Minibinder substitutions against a Dendrobium Pol polyprotein

The target is the retrovirus-related Pol polyprotein from transposon TNT 1-94 of Dendrobium, possibly a single domain of it.

Target sequence: MKDKSMQQYLANIKLLVDSIASTGSNIDTEDVIIYILNGLPTSYNSFKTAIRTSLTPIDLDVLHALLCSEEINLQNEQQKESGIPTDTVALQAN

Starting binder: KKKKRKEKKKKIKEMKRRIRAIRKVKEQLEEQYQEIEEAEAEGVDDEETEIEGEMMGGLLALLEKLLKIIEREMERIEREMEKLEED

Predicted starting complex, target first:
């Protein structure tokens, strides 16, 4: 449920930003990112802190990729607790 | 000279098209703003939608910022178009 809301949230924002850019308007991407971070749920607090303390400017495409990666990281942490045999594959020396 | 006047008319037509596009985007942003306000009020009663309500609040603030940007841009384009027509 949250994952579908996140994808819709980001997709809506990207469509809006792209629509405004197509009119020739300039948008401060750093401001947009701050608004996106402020809307994220508390389960993403560590992610928000990482982005806010980062000195490297990012754009919307990078933020989107980082959020997708964070979703995967959160899911992997849950699967590690459930004992899925990912460790067995790693022991085979990838 | 004819080519230059044709290019000027084409540029003005493009600017008018941009203004119409900005107006359409503005209407869409306003509709989304209202939809989100309505969903936020309804979602307060639902535990799962409270998290979505925080994301909706962030989207409202972003929409307000974007509305200010496109209004300023529309005014800029209108000034540029008026200047071009004086020639």
């Amino acid at each position: 449920m949250k994952d579908k809301s996140m994808q819709q949230y980001l997709a809506n924002i990207k469509l809006l930003v792209d629509s405004i850019a197509s009119t020739g308007s300039n948008i401060d991407t750093e401001d947009v990112i701050i608004y996106i971070l402020n809307g994220l749920p508390t389960s993403y607090n560590s992610f928000k802190t990482a982005i806010r303390t980062s000195l490297t400017p990012i754009d919307l495409d990078v933020l989107h990729a980082l959020l997708c990666s964070e979703e995967i990281n959160l899911q992997n942490e849950q699967q590690k607790e459930s004992g899925i045999p990912t460790d067995t594959v790693a022991l085979q020396a990838n | 000279k004819k080519k230059k006047r044709k290019e000027k008319k084409k540029k003005i037509k493009e600017m008018k098209r941009r203004i119409r596009a900005i107006r359409k985007v503005k209407e869409q942003l306003e509709e989304q703003y209202q939809e989100i306000e309505e969903a936020e009020a309804e979602g307060v009663d639902d535990e799962e939608t409270e998290i979505e309500g925080e994301m909706m609040g962030g989207l409202l603030a972003l929409l307000e910022k974007l509305l200010k940007i496109i209004e300023r841009e529309m005014e800029r384009i209108e000034r540029e178009m008026e200047k071009l027509e004086e020639d």

Nothing here is measured; every structure and every outcome is a prediction.

Step 1 puts tyrosine in place of binder Arg18, alanine in place of Glu54 and methionine in place of Leu62. Our model suggests that this hinders recognition of the target. Leu62 originally sits against target Ile13, Val32 and Tyr35, a hydrophobic patch that flexible methionine may fit less well, but the variant has no reliable pose to check. The starting design remains the template, meaning the best design so far.

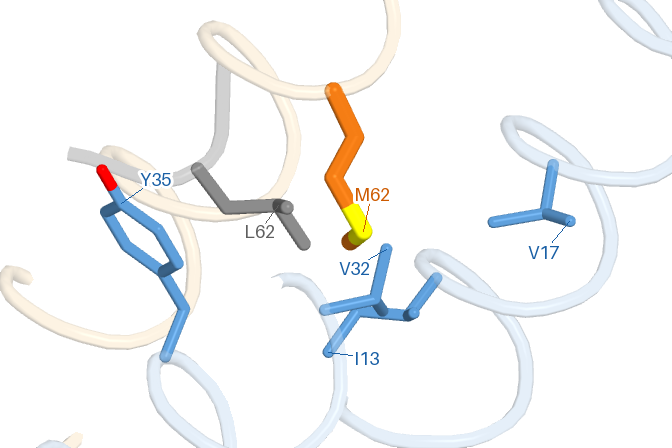
Methionine in place of Leu62, overlaid on the template pose near target Ile13 and Tyr35, with the old side chain gray, the new orange and target residues blue. These views use one predicted model apiece and draw its polar contacts as dashes; the text goes by what most predictions agree on, which may be fewer bonds.

In step 2, methionine in place of binder Arg18, valine in place of Ala61 and isoleucine in place of Glu73 are likely a setback. In the template, Ala61 meets target Tyr35, while Arg18 and Glu73 only graze the target's Thr23 to Ser25 stretch. The variant cannot be placed confidently, leaving the cause open.

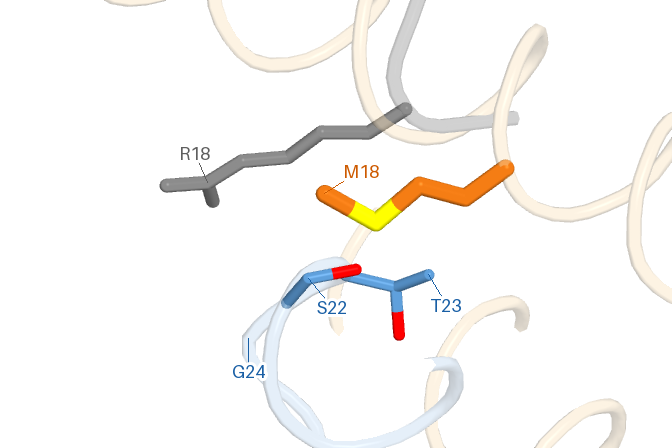
Methionine in place of Arg18, overlaid near target Ser22, Thr23 and Gly24.

In step 3, the binder carrying glycine in place of Lys4, glutamate in place of Ala61 and lysine in place of Arg76 is predicted to roughly match the template, which stays. Positions 4 and 76 make no lasting target contact. Glu61 largely loses alanine's contact with target Tyr35, suggesting that this contact is dispensable.

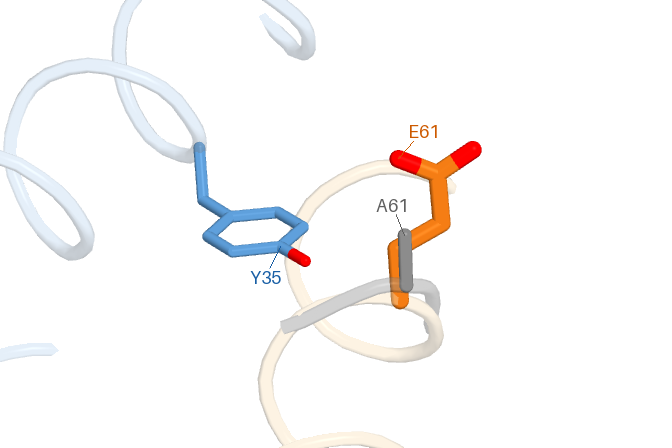
Glutamate in place of Ala61, beside target Tyr35.

Step 4 puts glycine in place of binder Lys4, serine in place of Glu54 and leucine in place of Ile70. Our model suggests that this greatly enhances recognition, and the variant becomes the template. Where glutamate only brushed the target's loop, the smaller Ser54 hydrogen-bonds to the backbone of its Gly39 and rests against its Pro41. Leu70 keeps the contact with target Ile20 and adds Thr23. Gly4 touches nothing steadily, so the other two probably share the credit in unknown proportions.

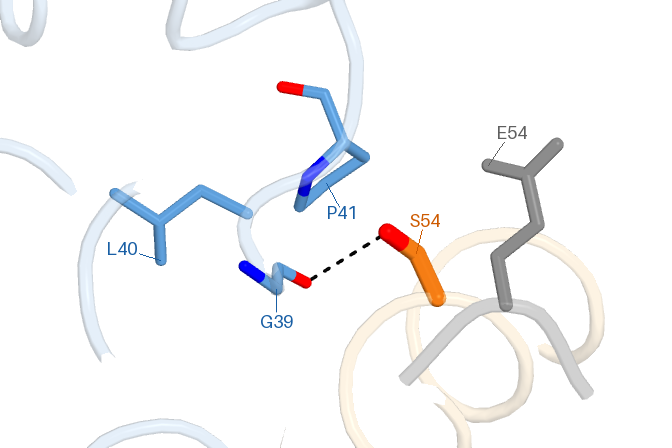
Serine in place of Glu54, beside target Gly39, Leu40 and Pro41.

In step 5, valine in place of binder Leu29, glutamine in place of Glu48 and isoleucine in place of Leu59 are likely a major setback. Neutral Gln48 loses the salt bridge to target Lys2, and Ile59 no longer reaches target Asn12. The binder shifts, and its Leu62, Leu63 and Leu66 all leave target Leu16, plausibly loosening the hydrophobic center of the interface.

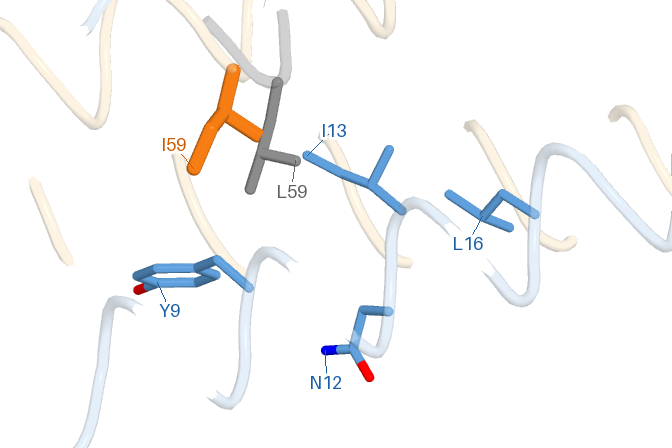
Isoleucine in place of Leu59, beside target Tyr9, Asn12 and Ile13.

In step 6, the binder carrying serine in place of Arg18, leucine in place of Ala21 and phenylalanine in place of Met55 is predicted to outperform the template, and replaces it. Phe55 keeps methionine's contacts with target Met6, Tyr9 and Gly39 and adds Ser5, Leu40 and Pro41. Leu21 settles against target Thr23, which alanine scarcely reached. The broader packing may outweigh the hydrogen bonds lost from binder positions 18 and 54 to the target backbone.

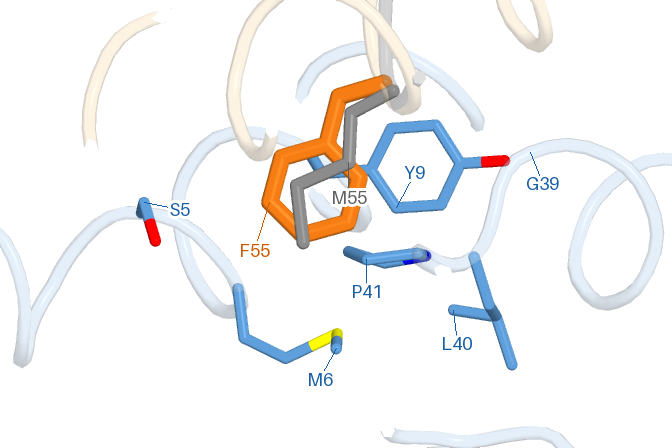
Phenylalanine in place of Met55, among target Ser5, Met6, Tyr9 and Pro41.

Step 7 puts isoleucine in place of binder Gly43, arginine in place of Glu73 and alanine in place of Glu82. Our model suggests that this enhances recognition, and all three enter the template. Glutamate only skimmed target Ser25, whereas the longer Arg73 donates a hydrogen bond to the backbone of target Thr23 and lies against Gly24. It is the likeliest contributor, since positions 43 and 82 make no steady contact.

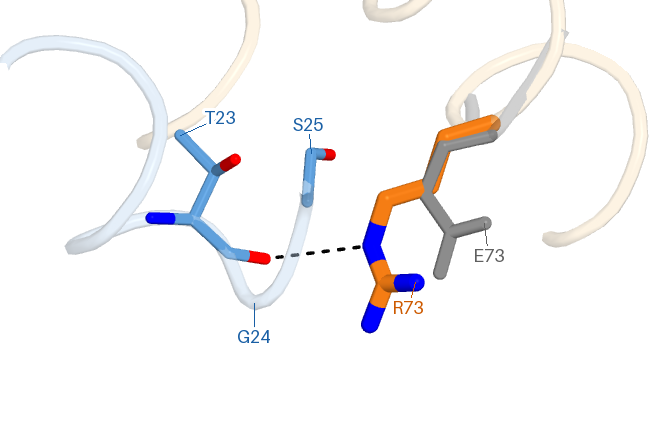
Arginine in place of Glu73, beside target Thr23, Gly24 and Ser25.

In step 8, alanine in place of binder Glu50, valine in place of Ile51 and alanine in place of Arg73 are likely a large setback. No dependable pose emerges. Alanine cannot make arginine's hydrogen bond to target Thr23, and valine offers target Pro41 less surface than isoleucine, so both may contribute.

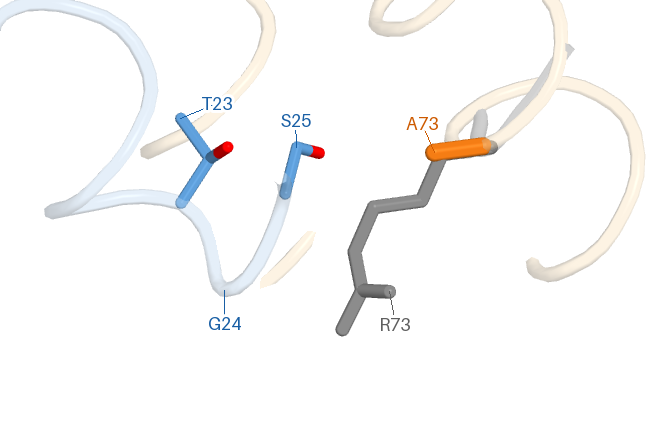
Alanine in place of Arg73, overlaid near target Thr23, Gly24 and Ser25.

In step 9, the binder carrying valine in place of Ile51 and methionine in place of both Leu62 and Leu70 is predicted to fall far short of the template. Its placement is uncertain. The original residues cover target Pro41, Ile13, Leu16, Tyr35, Ile20 and Thr23. All three replacements are hydrophobic too, which suggests that shape matters here.

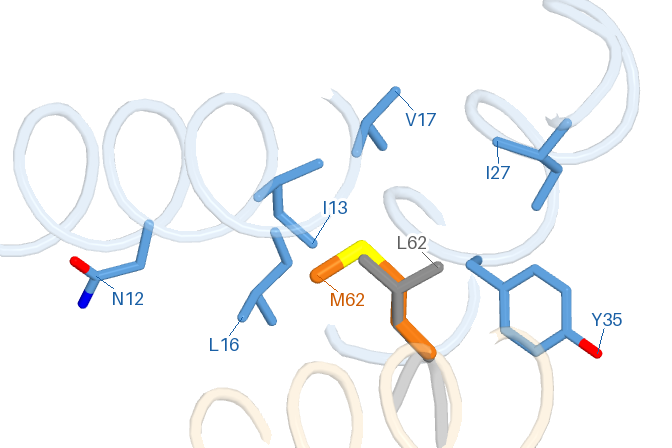
Methionine in place of Leu62, overlaid near target Ile13, Leu16 and Tyr35.

Step 10 puts leucine in place of binder Lys11, glutamine in place of Ile51 and histidine in place of Lys65. Our model suggests that this severely hinders recognition. Position 11 stays off the interface, while Gln51 and His65 still meet target Pro41 and Tyr35, respectively. The binder moves, however, and its Ser54 and Phe55 both lose target Pro41, which may explain the decline.

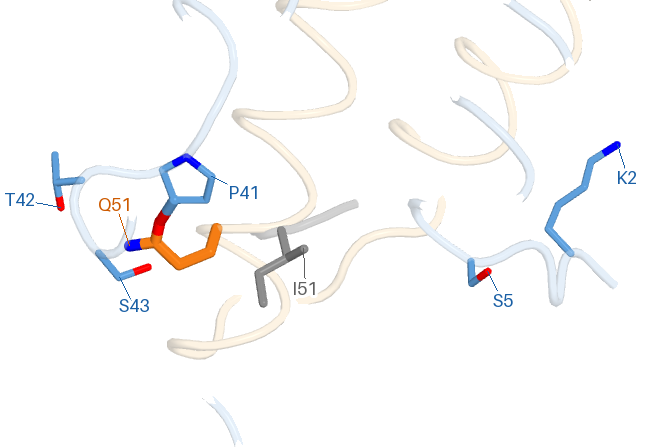
Glutamine in place of Ile51, near target Lys2, Pro41 and Thr42.

In step 11, leucine in place of binder Val25, glycine in place of Lys65 and aspartate in place of Leu70 are likely a severe setback. Without a trustworthy pose, the reasons are inferred. Aspartate would bring a charge to hydrophobic target Ile20, while glycine removes the side chain lying on target Tyr35 and may weaken the binder's helix.

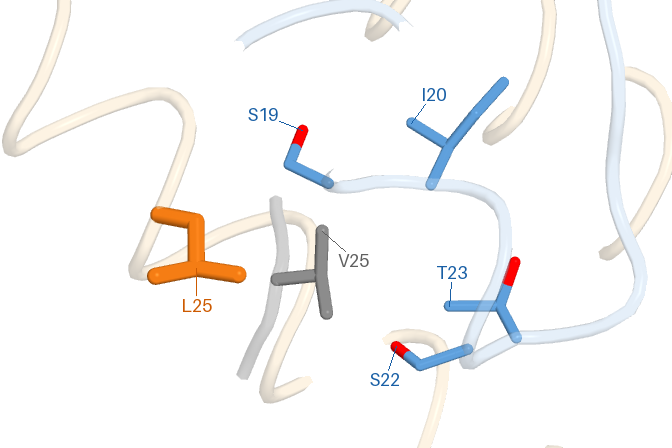
Leucine in place of Val25, overlaid near target Ser19, Ile20 and Thr23.

In step 12, the binder carrying asparagine in place of Ile22, glutamine in place of Ile51 and glycine in place of Ala61 is predicted to bind about as well as the template, which is retained. Asn22 and Gln51 preserve contacts with target Thr23 and Pro41, while Gly61 hardly reaches target Tyr35. A new hydrogen bond from binder Glu50 to target Thr42 may offset reduced packing by binder Phe55. Gln51 alone thus seems unlikely to explain step 10.

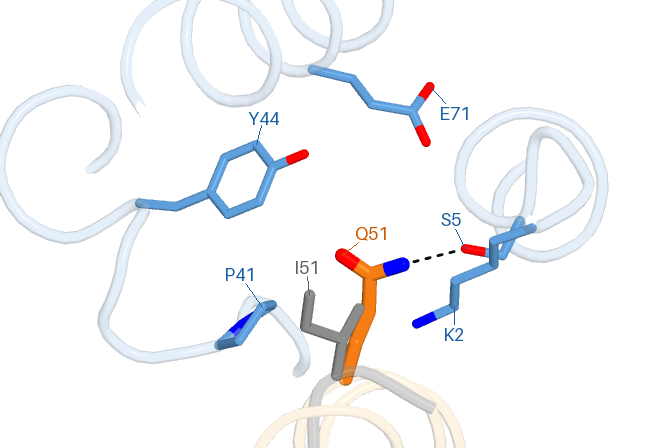
Glutamine in place of Ile51, near target Ser5, Pro41 and Tyr44.

Step 13 puts leucine in place of binder Ile51, valine in place of Phe55 and histidine in place of Leu62. Our model suggests that this greatly hinders recognition, and it yields no convincing pose. Valine is probably too short to span target Tyr9 and Pro41 as phenylalanine does, and polar histidine may suit target Ile13 and Leu16 poorly.

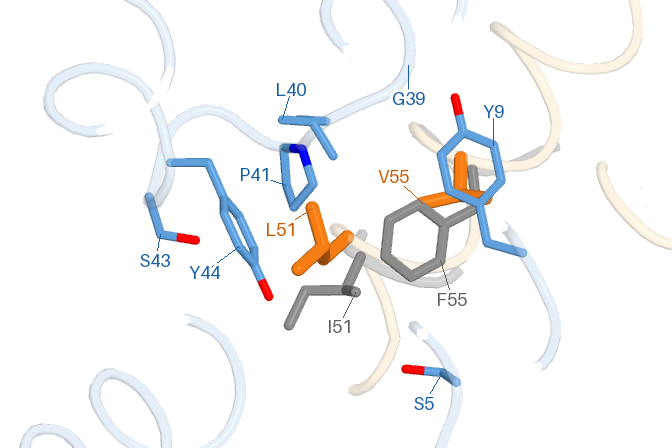
Valine in place of Phe55 and leucine in place of Ile51, overlaid near target Tyr9 and Pro41.

In step 14, alanine in place of binder Leu21 and Leu63, with arginine in place of Phe55, is likely a setback. The alanines lose target Thr23 and Leu16, respectively. Arg55 hydrogen-bonds to target Ser5 but gives up Leu40 and Pro41. Although binder Ser54 also regains its bond to target Gly39, the polar gains apparently do not repay the lost packing.

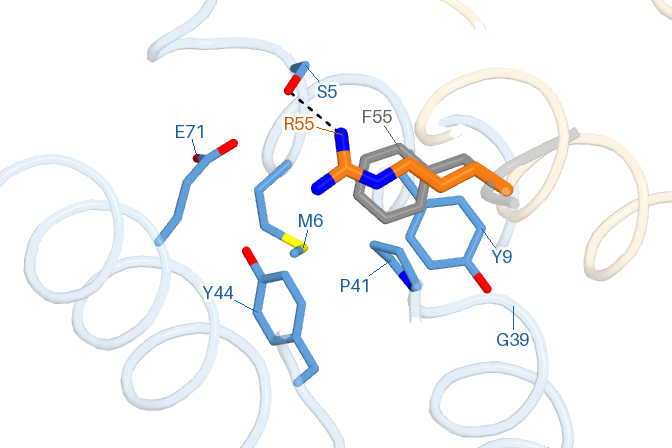
Arginine in place of Phe55, beside target Ser5, Met6 and Tyr9.

In step 15, the binder carrying tyrosine in place of both Leu29 and Glu47 and isoleucine in place of Leu62 is predicted to underperform the template. Tyr29 hydrogen-bonds to the target backbone at Leu16 and Ile20, and Tyr47 to target Gln78. But Ile62 keeps only target Tyr35, losing Ile13 and Leu16. Binder Leu59 also leaves target Ile13, and binder Arg73 loses its hydrogen bond. These losses seem to dominate.

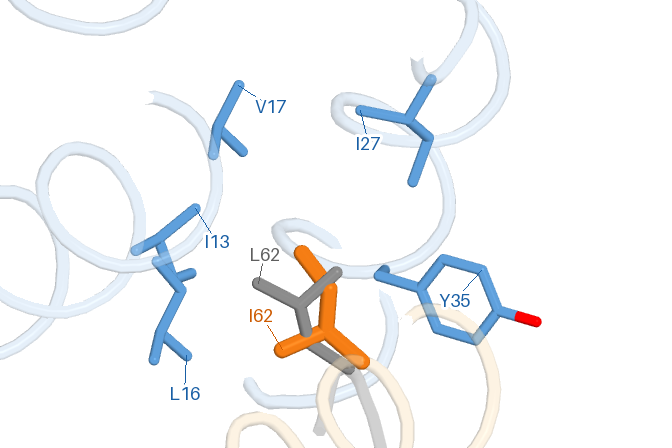
Isoleucine in place of Leu62, near target Ile13, Leu16 and Tyr35.

Step 16 puts isoleucine in place of binder Phe55 and Leu63, and tyrosine in place of Leu59. Our model suggests that this strongly hinders recognition. The pose is unresolved, but tyrosine may crowd the space Leu59 fills among target Tyr9, Asn12 and Ile13, and Ile55 lacks phenylalanine's broad ring.

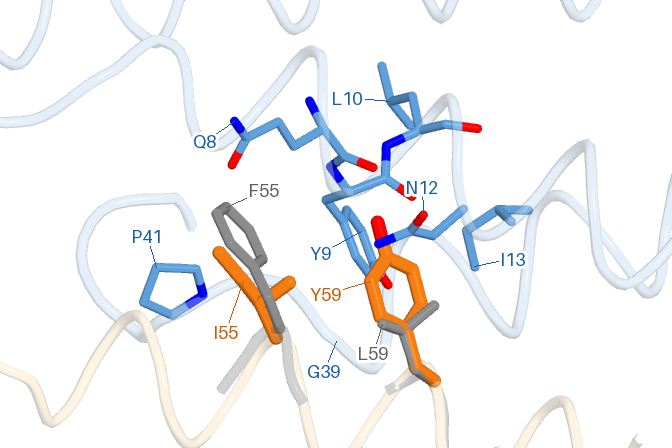
Isoleucine in place of Phe55 and tyrosine in place of Leu59, overlaid near target Tyr9, Ile13 and Pro41.

In step 17, asparagine in place of binder Val25, phenylalanine in place of Leu62 and glutamine in place of Lys65 are likely a setback. Asn25 and Gln65 gain hydrogen bonds to target Ser19 and Tyr35, and Phe62 adds target Val17. Yet binder Phe55 loses target Leu40 and its backbone bond to target Gly39. The larger ring at 62 may be disturbing the fit further along the helix.

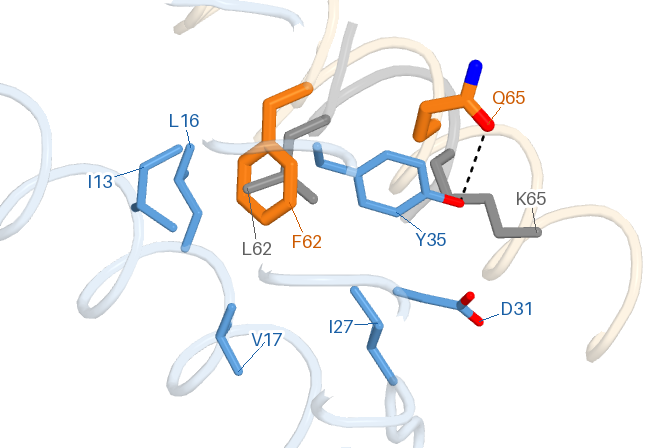
Phenylalanine in place of Leu62 and glutamine in place of Lys65, near target Val17 and Tyr35.

In step 18, the binder carrying tyrosine in place of Leu21, glutamine in place of Val25 and threonine in place of Lys65 is predicted to bind less well than the template. Packing on target Thr23 and Tyr35 persists, and Tyr21 and Thr65 add hydrogen bonds to target Ser22 and Tyr35. The contacts do not explain this result.

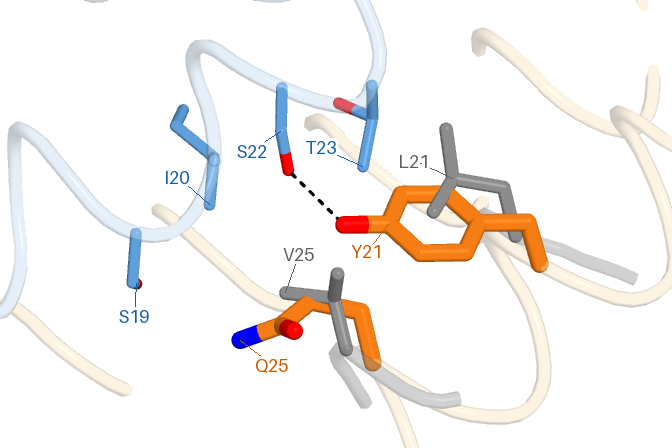
Glutamine in place of Val25 and tyrosine in place of Leu21, near target Ser22 and Thr23.

The best design is the template from step 7, which has a confidently modelled interface and is predicted to bind far better than the start. It carries Gly4, Ser54 and Leu70 from step 4, Ser18, Leu21 and Phe55 from step 6, and Ile43, Arg73 and Ala82 from step 7.

Final binder: KKKGRKEKKKKIKEMKRSIRLIRKVKEQLEEQYQEIEEAEAEIVDDEETEIEGSFMGGLLALLEKLLKILERRMERIEREMAKLEED

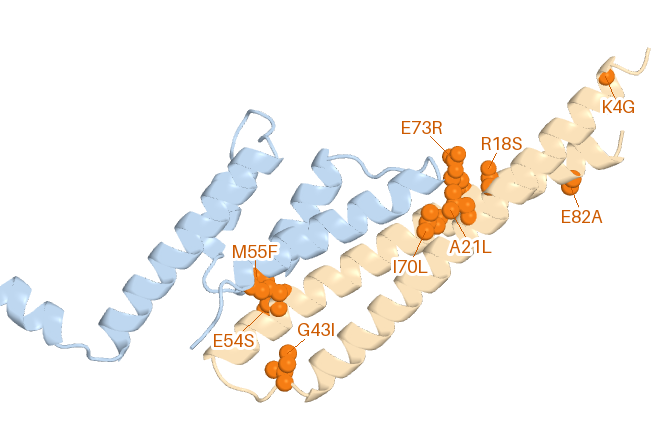
The final complex, with the target pale blue, the binder pale orange and side chains that differ from the start as orange spheres.

The predictions favor a closely fitted hydrophobic face on the binder's second helix, although substitutions always come in groups and individual roles remain inferred. Leucines at 59, 62, 63, 66 and 70 cover the target surface around Ile13, Leu16 and Ile20, with binder Lys65 lying against target Tyr35. At one end, the favored arrangement is an aromatic ring at 55 spanning target Tyr9 and Pro41, beside a small serine at 54. At the other, it is a long hydrogen-bond donor, Arg73, reaching the backbone of target Thr23, with aliphatic residues at 21 and 25 packed against that threonine.

Binder positions 22, 51 and 61 appear to tolerate some change. The predictions disfavor trimming Phe55 or Arg73, placing a charge at 70, and trading hydrophobic packing for extra hydrogen bonds. Every variant that replaces Leu62 or Lys65 is predicted to fare worse, so both are best left in place.